Walking a Minibinder Across the Lon N-Terminal Domain

The surface covered here is a mixed one. Its middle is greasy, formed by exposed strands rich in valine, leucine, phenylalanine and proline. Along one side runs a loop carrying acidic residues, and helices close off the rest of the patch with both oily and polar side chains. A binder therefore has to bury nonpolar side chains in the center while answering charge and hydrogen-bonding groups at the rim. The target is a Lon N-terminal domain-containing protein, and the binder is a helical minibinder of 91 residues. All the structures and outcomes below are computed, not measured: each verdict on binding is a prediction that rests on how favorable the modeled interface looks.

Target sequence: MSAVLHWSMAASPMFPLGSVLFPFMPIPLRVFEPRYLTMVGRLLDEDEPGFEFGVVLIERGPEAGGGDERASVGTMARLVSVAAGADGLLIVGLGTRRFTVERWIDEDPYPRAELSMLPDLEWSEELAALRAEAEAVVRRAIARVTESESGSESGSQSEDDIELSEDPGTAVWQLAAIAPLGEYDRYTLVKSTSMEDLLRRLIGLVLEAEVLWSAE
Starting binder sequence: MTREEKIEKIKESIKQFIDSFGLTKKEKLDFAKSMKNMFILAPKSDIYAEAAEVILELIEKEPANEDVKEVEKKEAVDAFKEAIEEYKKEQ

Backbone model:
Amino acid sequence: MSAVLHWSMAASPMFPLGSVLFPFMPIPLRVFEPRYLTMVGRLLDEDEPGFEFGVVLIERGPEAGGGDERASVGTMARLVSVAAGADGLLIVGLGTRRFTVERWIDEDPYPRAELSMLPDLEWSEELAALRAEAEAVVRRAIARVTESESGSESGSQSEDDIELSEDPGTAVWQLAAIAPLGEYDRYTLVKSTSMEDLLRRLIGLVLEAEVLWSAE
Amino acid sequence: MTREEKIEKIKESIKQFIDSFGLTKKEKLDFAKSMKNMFILAPKSDIYAEAAEVILELIEKEPANEDVKEVEKKEAVDAFKEAIEEYKKEQ
């Protein structure tokens, strides 16, 4: 029990989505709903501090069951671009810190929640070989998916154009984001508790997905 | 949407990105790489490819990240104008 929790429990604006946001990744969003236009306005006016909002995966929103049907781990997005469009805004967020949702607040008019920030995952050079394995596995999987969709010759290699950060920790999150996985698997990745955990989950999930594609 | 309208939307997005948010050069480069990677994986989304290319070009022209944010902004704006001119030549 800690007195610190009371002043650190300020609510953050939230944008529940059908996709998982990873640290370091962009998220472009078309904002047209009045409640979320209000949220962006308050971010720009700094009524919501820090130009940031939380992103969580929408798992299910049934009326019967009660309780929160949203994922409990998410990623903070920093608002880095706002562009006016014909019917709303096109914004771009940048994934930063991960968090756990402690408590949802009633909407006014957009969702808000009290969050606890998760520590950043630490890169260690001991993981270099594991990262190289993950990269190879992910690039191979991308090549298979690309070849299957286009039916193109093996000389068409869109995965060769994929560029990763020179920072190895950032590159691991980039690999996670581009891996051809469903959103449930991506949620499993975002919950990782160490860089080694993230890399091993990434490799395992991609290999499992490849087995399923082969059984089709 | 016309190609010129897409360019204008990208231009405005980059201007706001450049003007306000305090990203380091490294963060901008990684952001641009990630945008381009998403385009490679979803080729139907040409707006992301256009945005990534323009952002990457502007970031590549930025000076070293020292104490010169004002110089950085001016160079990025100039590169943005150049990218628009180059894009118009393809019309």
């Amino acid at each position: 029990m800690s007195a610190v929790l009371h002043w650190s429990m300020a609510a953050s604006p939230m944008f529940p989505l059908g996709s998982v946001l990873f640290p370091f990744m962009p998220i472009p969003l078309r904002v047209f709903e009045p409640r979320y236009l209000t949220m962006v306005g308050r971010l720009l006016d700094e009524d919501e501090p820090g130009f940031e909002f939380g992103v969580v995966l929408i798992e299910r929103g049934p009326e019967a069951g009660g309780g929160d049907e949203r994922a409990s781990v998410g990623t903070m997005a920093r608002l880095v671009s706002v562009a006016a469009g014909a019917d709303g805004l096109l914004i771009v967020g940048l994934g930063t810190r991960r968090f756990t949702v402690e408590r949802w607040i009633d909407e006014d008019p957009y969702p808000r929640a009290e969050l606890s920030m998760l520590p950043d995952l630490e890169w260690s050079e001991e993981l270099a070989a594991l990262r190289a394995e993950a990269e190879a596995v992910v690039r191979r999987a991308i090549a298979r998916v690309t070849e299957s969709e286009s039916g193109s010759e093996s000389g068409s290699q869109s995965e060769d154009d994929i560029e990763l950060s020179e920072d190895p920790g950032t590159a691991v999150w980039q690999l996670a984001a581009i891996a051809p996985l469903g959103e449930y698997d991506r949620y499993t990745l975002v919950k990782s508790t160490s860089m080694e955990d993230l890399l091993r989950r990434l490799i395992g999930l991609v290999l499992e997905a490849e087995v399923l594609w082969s059984a089709e | 949407m016309t190609r010129e309208e897409k360019i204008e939307k990208i231009k405005e997005s980059i201007k706001q990105f450049i003007d306000s948010f305090g990203l380091t050069k490294k963060e901008k480069l990684d952001f641009a790489k990630s945008m381009k990677n998403m385009f490679i994986l979803a080729p139907k989304s040409d707006i992301y490819a256009e945005a990534a290319e323009v952002i990457l070009e502007l970031i590549e022209k930025e000076p070293a990240n020292e104490d010169v944010k004002e110089v950085e902004k001016k160079e990025a704006v100039d590169a943005f104008k150049e990218a628009i001119e180059e894009y118009k030549k393809e019309q």

In the starting model, the binder's second helix does much of the work. Its Phe31 lies against the target's Pro26, Val80, Val92 and Leu94, while Leu41 meets Ile142 and Ile178. Nearer the target's acidic loop, the binder's Lys33 contacts Glu163, Asn37 bonds to the backbone there, and Asp30 hydrogen-bonds to Ser165. From the first helix, Phe17 and Phe21 reach Val80. Each design below changes the best version so far, called the parent, and replaces it only if its predicted binding is stronger.

The first design carries four substitutions: Leu23Tyr in the loop after helix 1, and Lys33Asn, Lys36His and Met38Trp in helix 2. It is a poorer predicted binder than the parent, which stays in place. In the parent, Leu23 rests on the target's Leu94, Lys33 contacts Glu163 and hydrogen-bonds to the backbone of Leu164, and Met38 covers Met25; Lys36 is only near Glu163. The new model settles on no reliable placement, so the replacement contacts can't be read. Losing positive charge beside Glu163 may contribute, but the four changes can't be separated.

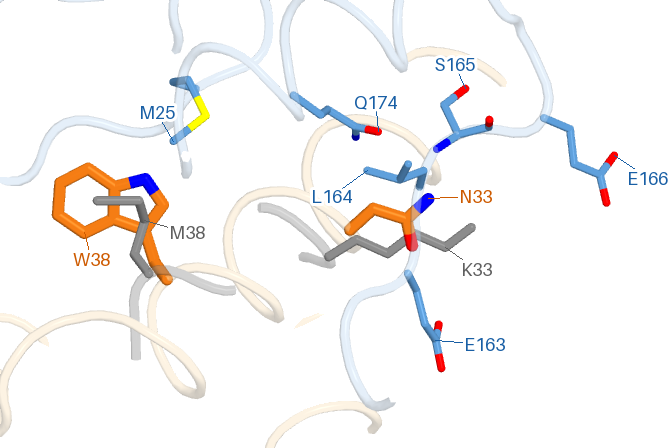
Lys33Asn and Met38Trp near the target's Met25, Glu163 and Gln174, with the old side chains gray, the new ones orange and the target's residues blue. These views use one predicted model apiece and draw its polar contacts as dashes; the text goes by what most predictions agree on, which may be fewer bonds.

Next come Gln16Tyr in helix 1 and Asp30Leu in helix 2. Together they are expected to reduce affinity, and the parent is kept. Gln16 has no lasting contact with the target, whereas Asp30 hydrogen-bonds to Ser165 and also touches Thr170. Leucine can't form that side-chain hydrogen bond, which is a plausible reason for the loss. Still, the pair was tested only together, and the modeled pose is too uncertain to show what either new residue does.

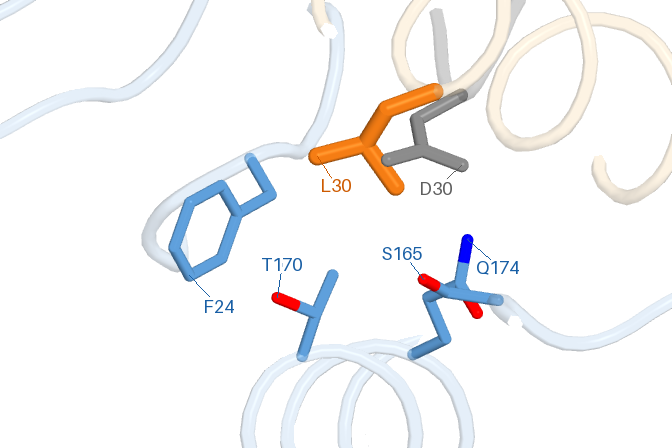
Asp30Leu beside the target's Phe24, Ser165, Thr170 and Gln174.

The following design combines Glu12Gln, Gln16Arg and Phe21Tyr in helix 1 with Asn37Phe in helix 2. It underperforms the parent in silico and is set aside. Neither Glu12 nor Gln16 holds a steady contact in the parent. Phe21 does, against Phe51 and Val80 of the target, and Asn37 packs on Ile162 while its side chain bonds to the backbone of Glu163. Phenylalanine at 37 would give up that polar bond, a likely cost, though no single substitution can be blamed and the new pose is unreliable.

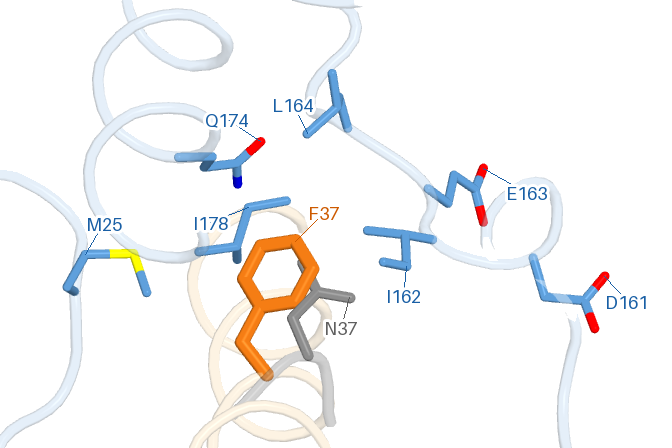
Asn37Phe near the target's Met25, Ile162, Glu163 and Ile178.

Asn37Tyr now changes that helix 2 position alone. Predicted binding is weaker, and the parent remains. Because nothing else differs, the loss belongs to this substitution. Tyrosine has a polar group, but it is much larger than asparagine and lacks its amide. The likely inference is that this spot beside Ile162 and Glu163 suits a compact amide better than a bulky ring, although the uncertain model doesn't show where the tyrosine goes.

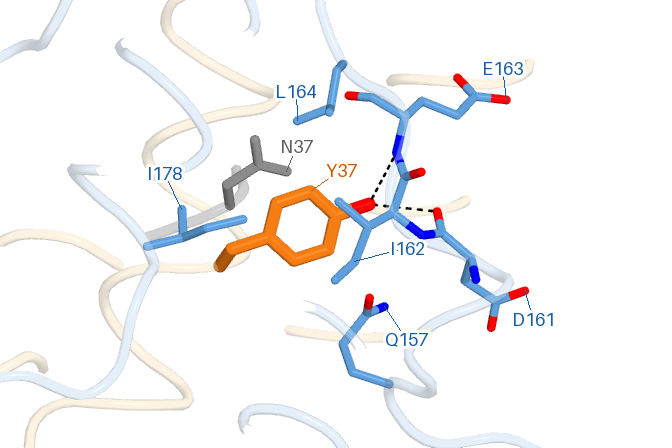
Asn37Tyr near the target's Gln157, Ile162, Glu163 and Leu164.

Four substitutions arrive together in the next design: Met35Val in helix 2, Lys44Ile in the loop after it, Val54Leu in helix 3 and Ile84Val in helix 4. It outperforms the parent in silico, so all four are carried forward. Val35 keeps the contact with Pro26 that Met35 had, and Val84 now reaches Leu89. Neither Ile44 nor Leu54 shows a steady target contact at this stage. Elsewhere Phe17 gains Val92, while Lys26 loses Asp167, Asp30 loses its packing on Ser165 and Tyr48 loses Pro28. With gains and losses mixed, the contacts don't reveal which substitution helps.

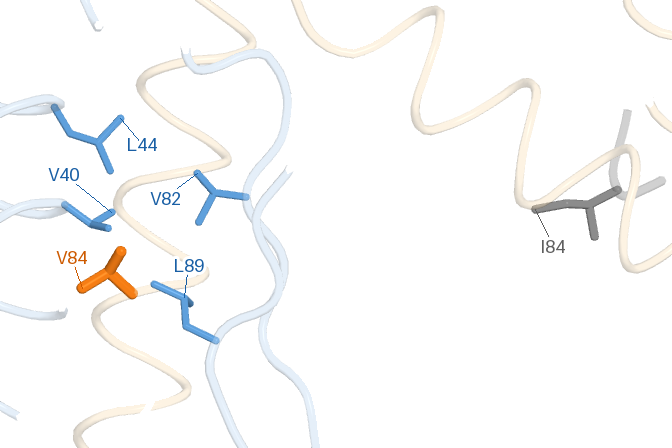
Ile84Val near the target's Val40, Leu44, Val82 and Leu89, with the old binder laid onto the new pose.

Leu41Phe in helix 2 is then paired with Phe80Tyr in helix 4. The result is a predicted loss, and the parent is unchanged. Leu41 sits against the target's Ile142, and Phe80 lies among Leu44, Val80, Ser81 and Val82. A tyrosine hydroxyl may be poorly matched to those mostly nonpolar neighbors, and phenylalanine may be too large for leucine's place. Both ideas are tentative, since the substitutions came as a pair and the model gives no dependable pose.

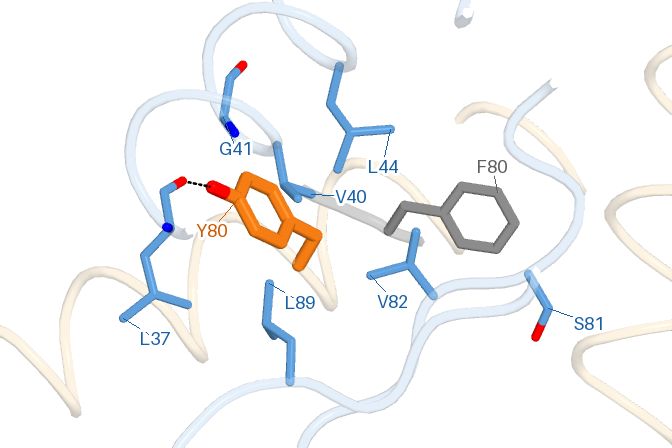
Phe80Tyr near the target's Val40, Leu44, Ser81 and Val82.

Ile47Met, near the start of helix 3, is joined by Lys74Glu in helix 4. This design is a far better predicted binder, and it becomes the parent. Ile47 has no steady partner, but Met47 packs on the target's Arg186; position 74 touches nothing before or after. Lys26 also regains Asp167 and adds a hydrogen bond to Thr170, while Ser34 gives up its contacts with Met25 and Gln174. Methionine's longer side chain may explain the new reach to Arg186, but the size of the gain can't be assigned to either substitution.

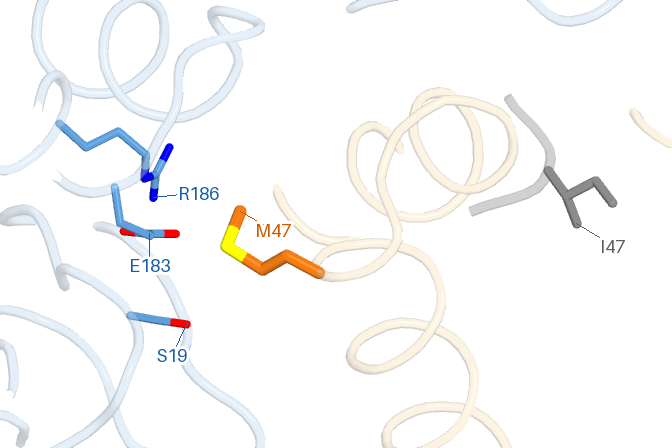
Ile47Met near the target's Ser19, Glu183 and Arg186, with the old binder laid onto the new pose.

The same position changes again in Met47Phe, combined with Lys61Arg at the far end of helix 3. Predicted binding is much stronger than the parent's, and both substitutions are kept. Phe47 leaves Arg186 and packs on Ser19 instead, while Arg61, like the lysine before it, only grazes Ala83 and Ala84. In helix 4, Lys81 forms a salt bridge with Asp161 and Lys88 forms one with Glu163. These pairings of opposite charge plausibly help, even with the binder's Glu85 now close to the like-charged Glu163. The two substitutions aren't separated here.

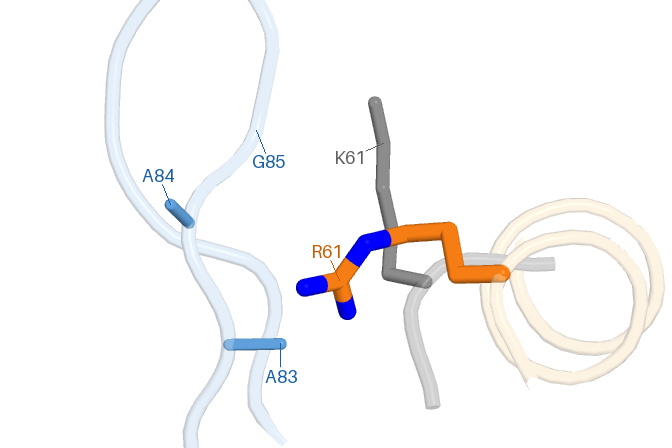
Lys61Arg near the target's Ala83, Ala84 and Gly85.

Asp30Pro in helix 2 and Lys88Arg in helix 4 make up the next design. It is expected to bind far more weakly than the parent, which is retained. Asp30's side-chain hydrogen bond to Ser165 disappears, and Pro30 instead bonds to Gln174 through its backbone. Arg88 keeps the positive charge but not the salt bridge with Glu163. The whole pose shifts, and Lys26 loses both Asp167 and Thr170. Proline is a poor fit within most helices, which may account for part of the shift, but the pair leaves the blame shared.

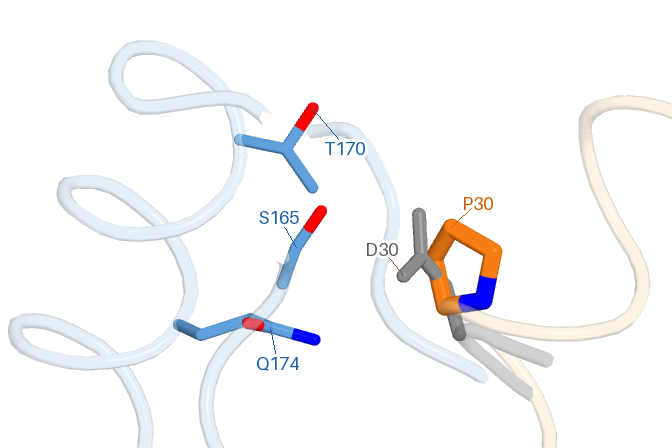
Asp30Pro near the target's Ser165, Thr170 and Gln174.

Ser34Asn is a lone substitution in the middle of helix 2. A large predicted loss follows, and serine stays. Local contacts alone would suggest otherwise: Ser34 touches only Pro26, whereas Asn34 packs on Met25, Pro26 and Gln174 and hydrogen-bonds to Gln174 and to the backbone of Phe24. Yet the pose shifts, and the model loses Ile40 against Ser158, Leu58 against Leu90 and the salt bridge from Lys81 to Asp161. Perhaps the larger side chain displaces the binder; what is clear is that more contacts at one residue need not mean a better predicted interface.

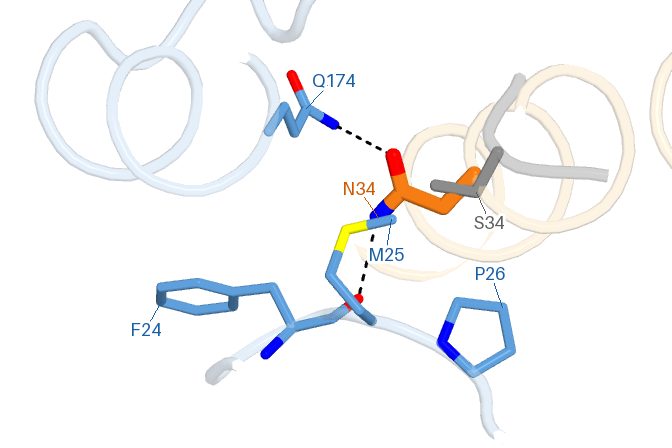
Ser34Asn near the target's Phe24, Met25, Pro26 and Gln174.

Glu57Ala changes one residue in helix 3. It underperforms the parent in silico, so glutamate remains. Glu57 forms a salt bridge with the target's Arg30 and packs on Leu90. Alanine is small and uncharged, and it barely reaches Leu90. Loss of the charge pairing is the simplest inference, and a new contact between Leu23 and Val80 doesn't make up for it.

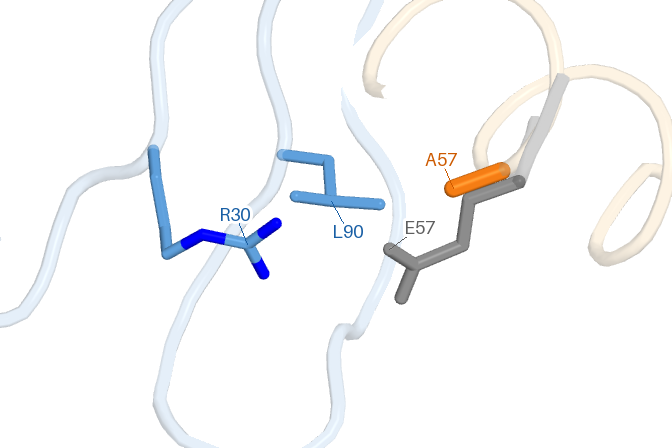
Glu57Ala near the target's Arg30 and Leu90.

Phe47Met reverses one earlier substitution while leaving Arg61 in place. Predicted binding drops sharply, and Phe47 is retained. Met47 returns to Arg186 and abandons Ser19, and the salt bridges from Lys81 to Asp161 and from Lys88 to Glu163 vanish. A new one from Lys11 to Glu163 doesn't compensate. Tested alone, this change shows that the parent depends on phenylalanine here, probably because the bulkier aromatic side chain favors a placement that keeps the helix 4 lysines near acidic partners.

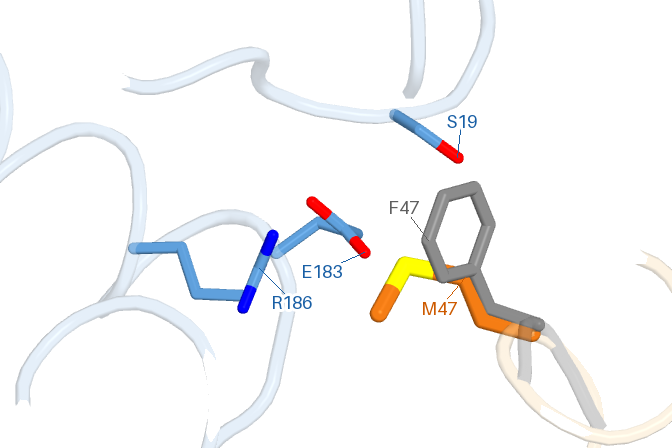
Phe47Met near the target's Ser19, Glu183 and Arg186.

Lys25Asn sits at the beginning of helix 2. It is a better predicted binder and becomes the parent. Neither lysine nor asparagine makes a steady target contact at this position, and the only new contact listed elsewhere is Lys81 packing on Asp161. The substitution earns the credit because it stands alone, but the contacts don't explain why it helps.

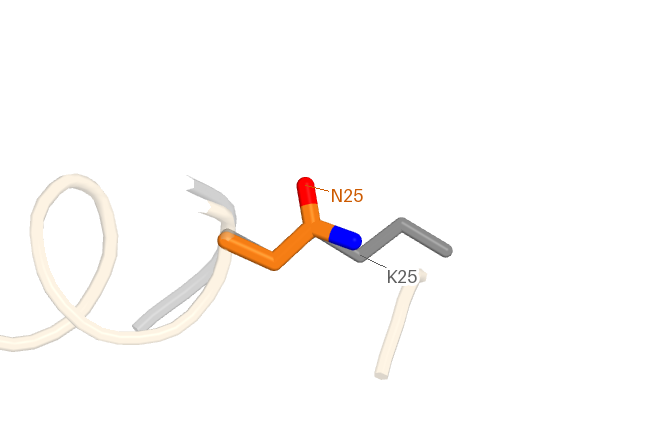
Lys25Asn, with no target residue close enough to be drawn.

Phe21Leu in helix 1 is paired with Lys36Met in helix 2. This design is far poorer in predicted affinity, and neither substitution is kept. Phe21 packs on Val80 and Ser81, but Leu21 moves to Arg78. Lys36 hydrogen-bonds to the backbone of Asp161 and forms a salt bridge with Glu163; Met36 has no steady contact at all. An uncharged side chain can't replace that salt bridge, so a cost there is likely, but its share of the loss is unknown.

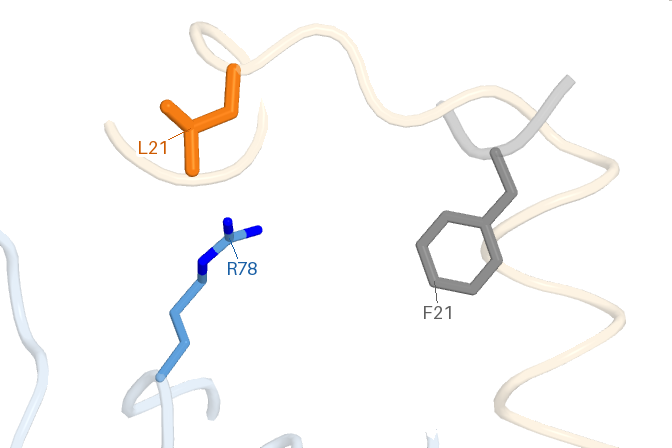
Phe21Leu near the target's Arg78, with the old binder laid onto the new pose.

Pro43Ala lies in the loop between helices 2 and 3. On its own it brings a large predicted loss, leaving proline in the parent. Pro43 has no steady target contact, and Ala43 barely brushes Glu149. Farther away, Lys36 trades packing on Glu163 for packing on Asp161, and Lys81 no longer packs on Asp161. Proline is more rigid than alanine, so it may help hold the loop in shape, though the contacts can't confirm this.

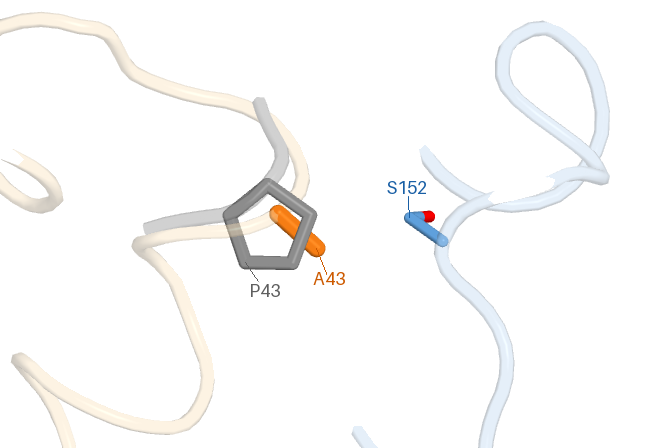
Pro43Ala near the target's Ser152.

Phe21Leu returns by itself. It is again expected to reduce affinity greatly, and the parent is untouched. Leu21 only skims Arg78 and Val80, the pose shifts, and Phe47 loses Ser19 while Arg61 loses its hydrogen bond to the backbone of Ala84. Ser34 regains Met25 and Gln174, without rescuing the prediction. The loss can now be assigned to position 21, where leucine probably fills less space than phenylalanine against the strands.

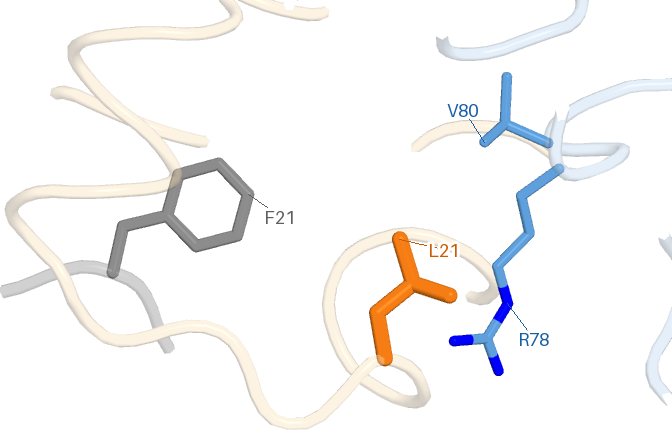
Phe21Leu near the target's Arg78 and Val80, with the old binder laid onto the new pose.

Pro43Ala and Phe47Met are now combined. The pair is a far poorer predicted binder, and the parent holds. Ala43 makes no steady target contact, and Met47 once more swaps Ser19 for Arg186. Each substitution is also strongly unfavorable alone, so the joint result agrees with the single ones, and neither offsets the other.

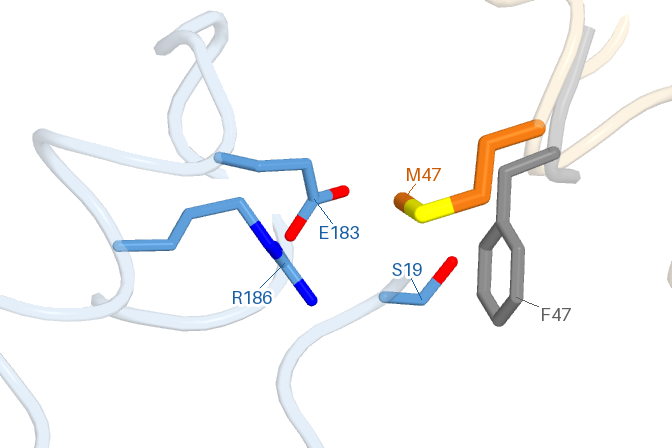
Phe47Met near the target's Ser19, Glu183 and Arg186.

Leu54Met and Glu57Gln both fall in helix 3. Predicted binding is weaker, and the parent is kept. Met54 touches the same residues as Leu54: Pro28, Leu29, Arg30 and Leu90. Gln57 still packs on Leu90 and hydrogen-bonds to Arg30, but without negative charge it can't form the salt bridge. That is a reasonable explanation, consistent with Glu57Ala, though Leu54Met may also contribute.

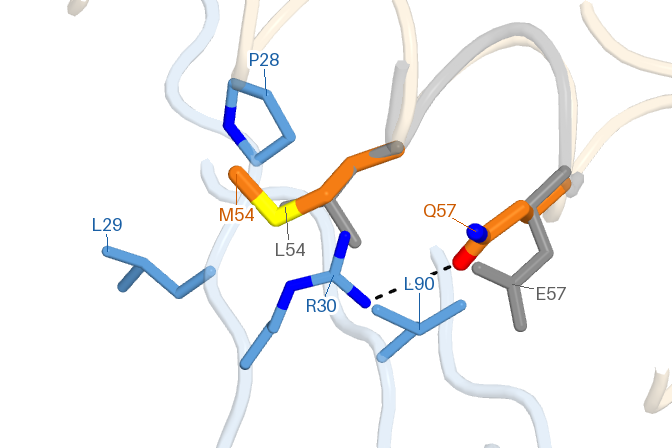
Leu54Met and Glu57Gln near the target's Pro28, Leu29, Arg30 and Leu90.

The best design overall is therefore the one that gained Lys25Asn, and its predicted binding is far stronger than that of the start. It differs from the start by Lys25Asn, Met35Val, Lys44Ile, Ile47Phe, Val54Leu, Lys61Arg, Lys74Glu and Ile84Val. In its final model Ile44 packs on Val145, Thr146 and Glu149, and Leu54 lies across Pro28, Leu29, Arg30 and Leu90.

Final binder sequence: MTREEKIEKIKESIKQFIDSFGLTNKEKLDFAKSVKNMFILAPISDFYAEAAELILELIEREPANEDVKEVEKEEAVDAFKEAVEEYKKEQ

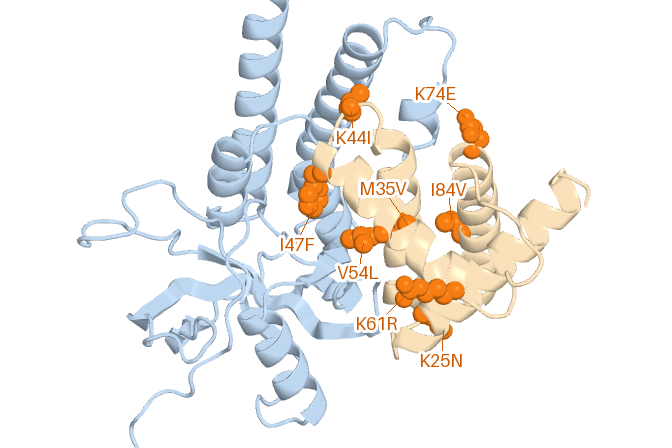
The whole final complex, with the target pale blue, the binder pale orange and the side chains that differ from the start as orange spheres.

What does this target want from a binder? For the greasy strands, the predictions favor well-fitted nonpolar side chains. Phenylalanine at binder position 21 is clearly preferred to leucine, and phenylalanine at 47 to methionine. Phe31, Leu41 and Leu54 also lie on nonpolar target residues, but Phe31 was never varied, and the alternatives at 41 and 54 were tried only alongside other changes.

At the rim, charge should be matched. Lysines at 33, 36, 81 and 88 face the acidic stretch around Asp161 and Glu163, and removing the charge at 33 or 36 appears only in losing combinations. Glu57 answers Arg30, and alanine there is predicted to be worse. Asn37 should stay compact and polar, since tyrosine alone weakens the prediction. Asp30 looks useful beside Ser165, with the caution that both of its replacements came with partners.

Finally, the predictions advise against enlarging Ser34 to asparagine or replacing Pro43 with alanine, even where local contacts grow or hardly change. Lys25Asn gives the opposite reminder: a residue that touches nothing can still improve the prediction. It pays to judge the whole modeled pose, and to test substitutions singly when the aim is to learn what each one does.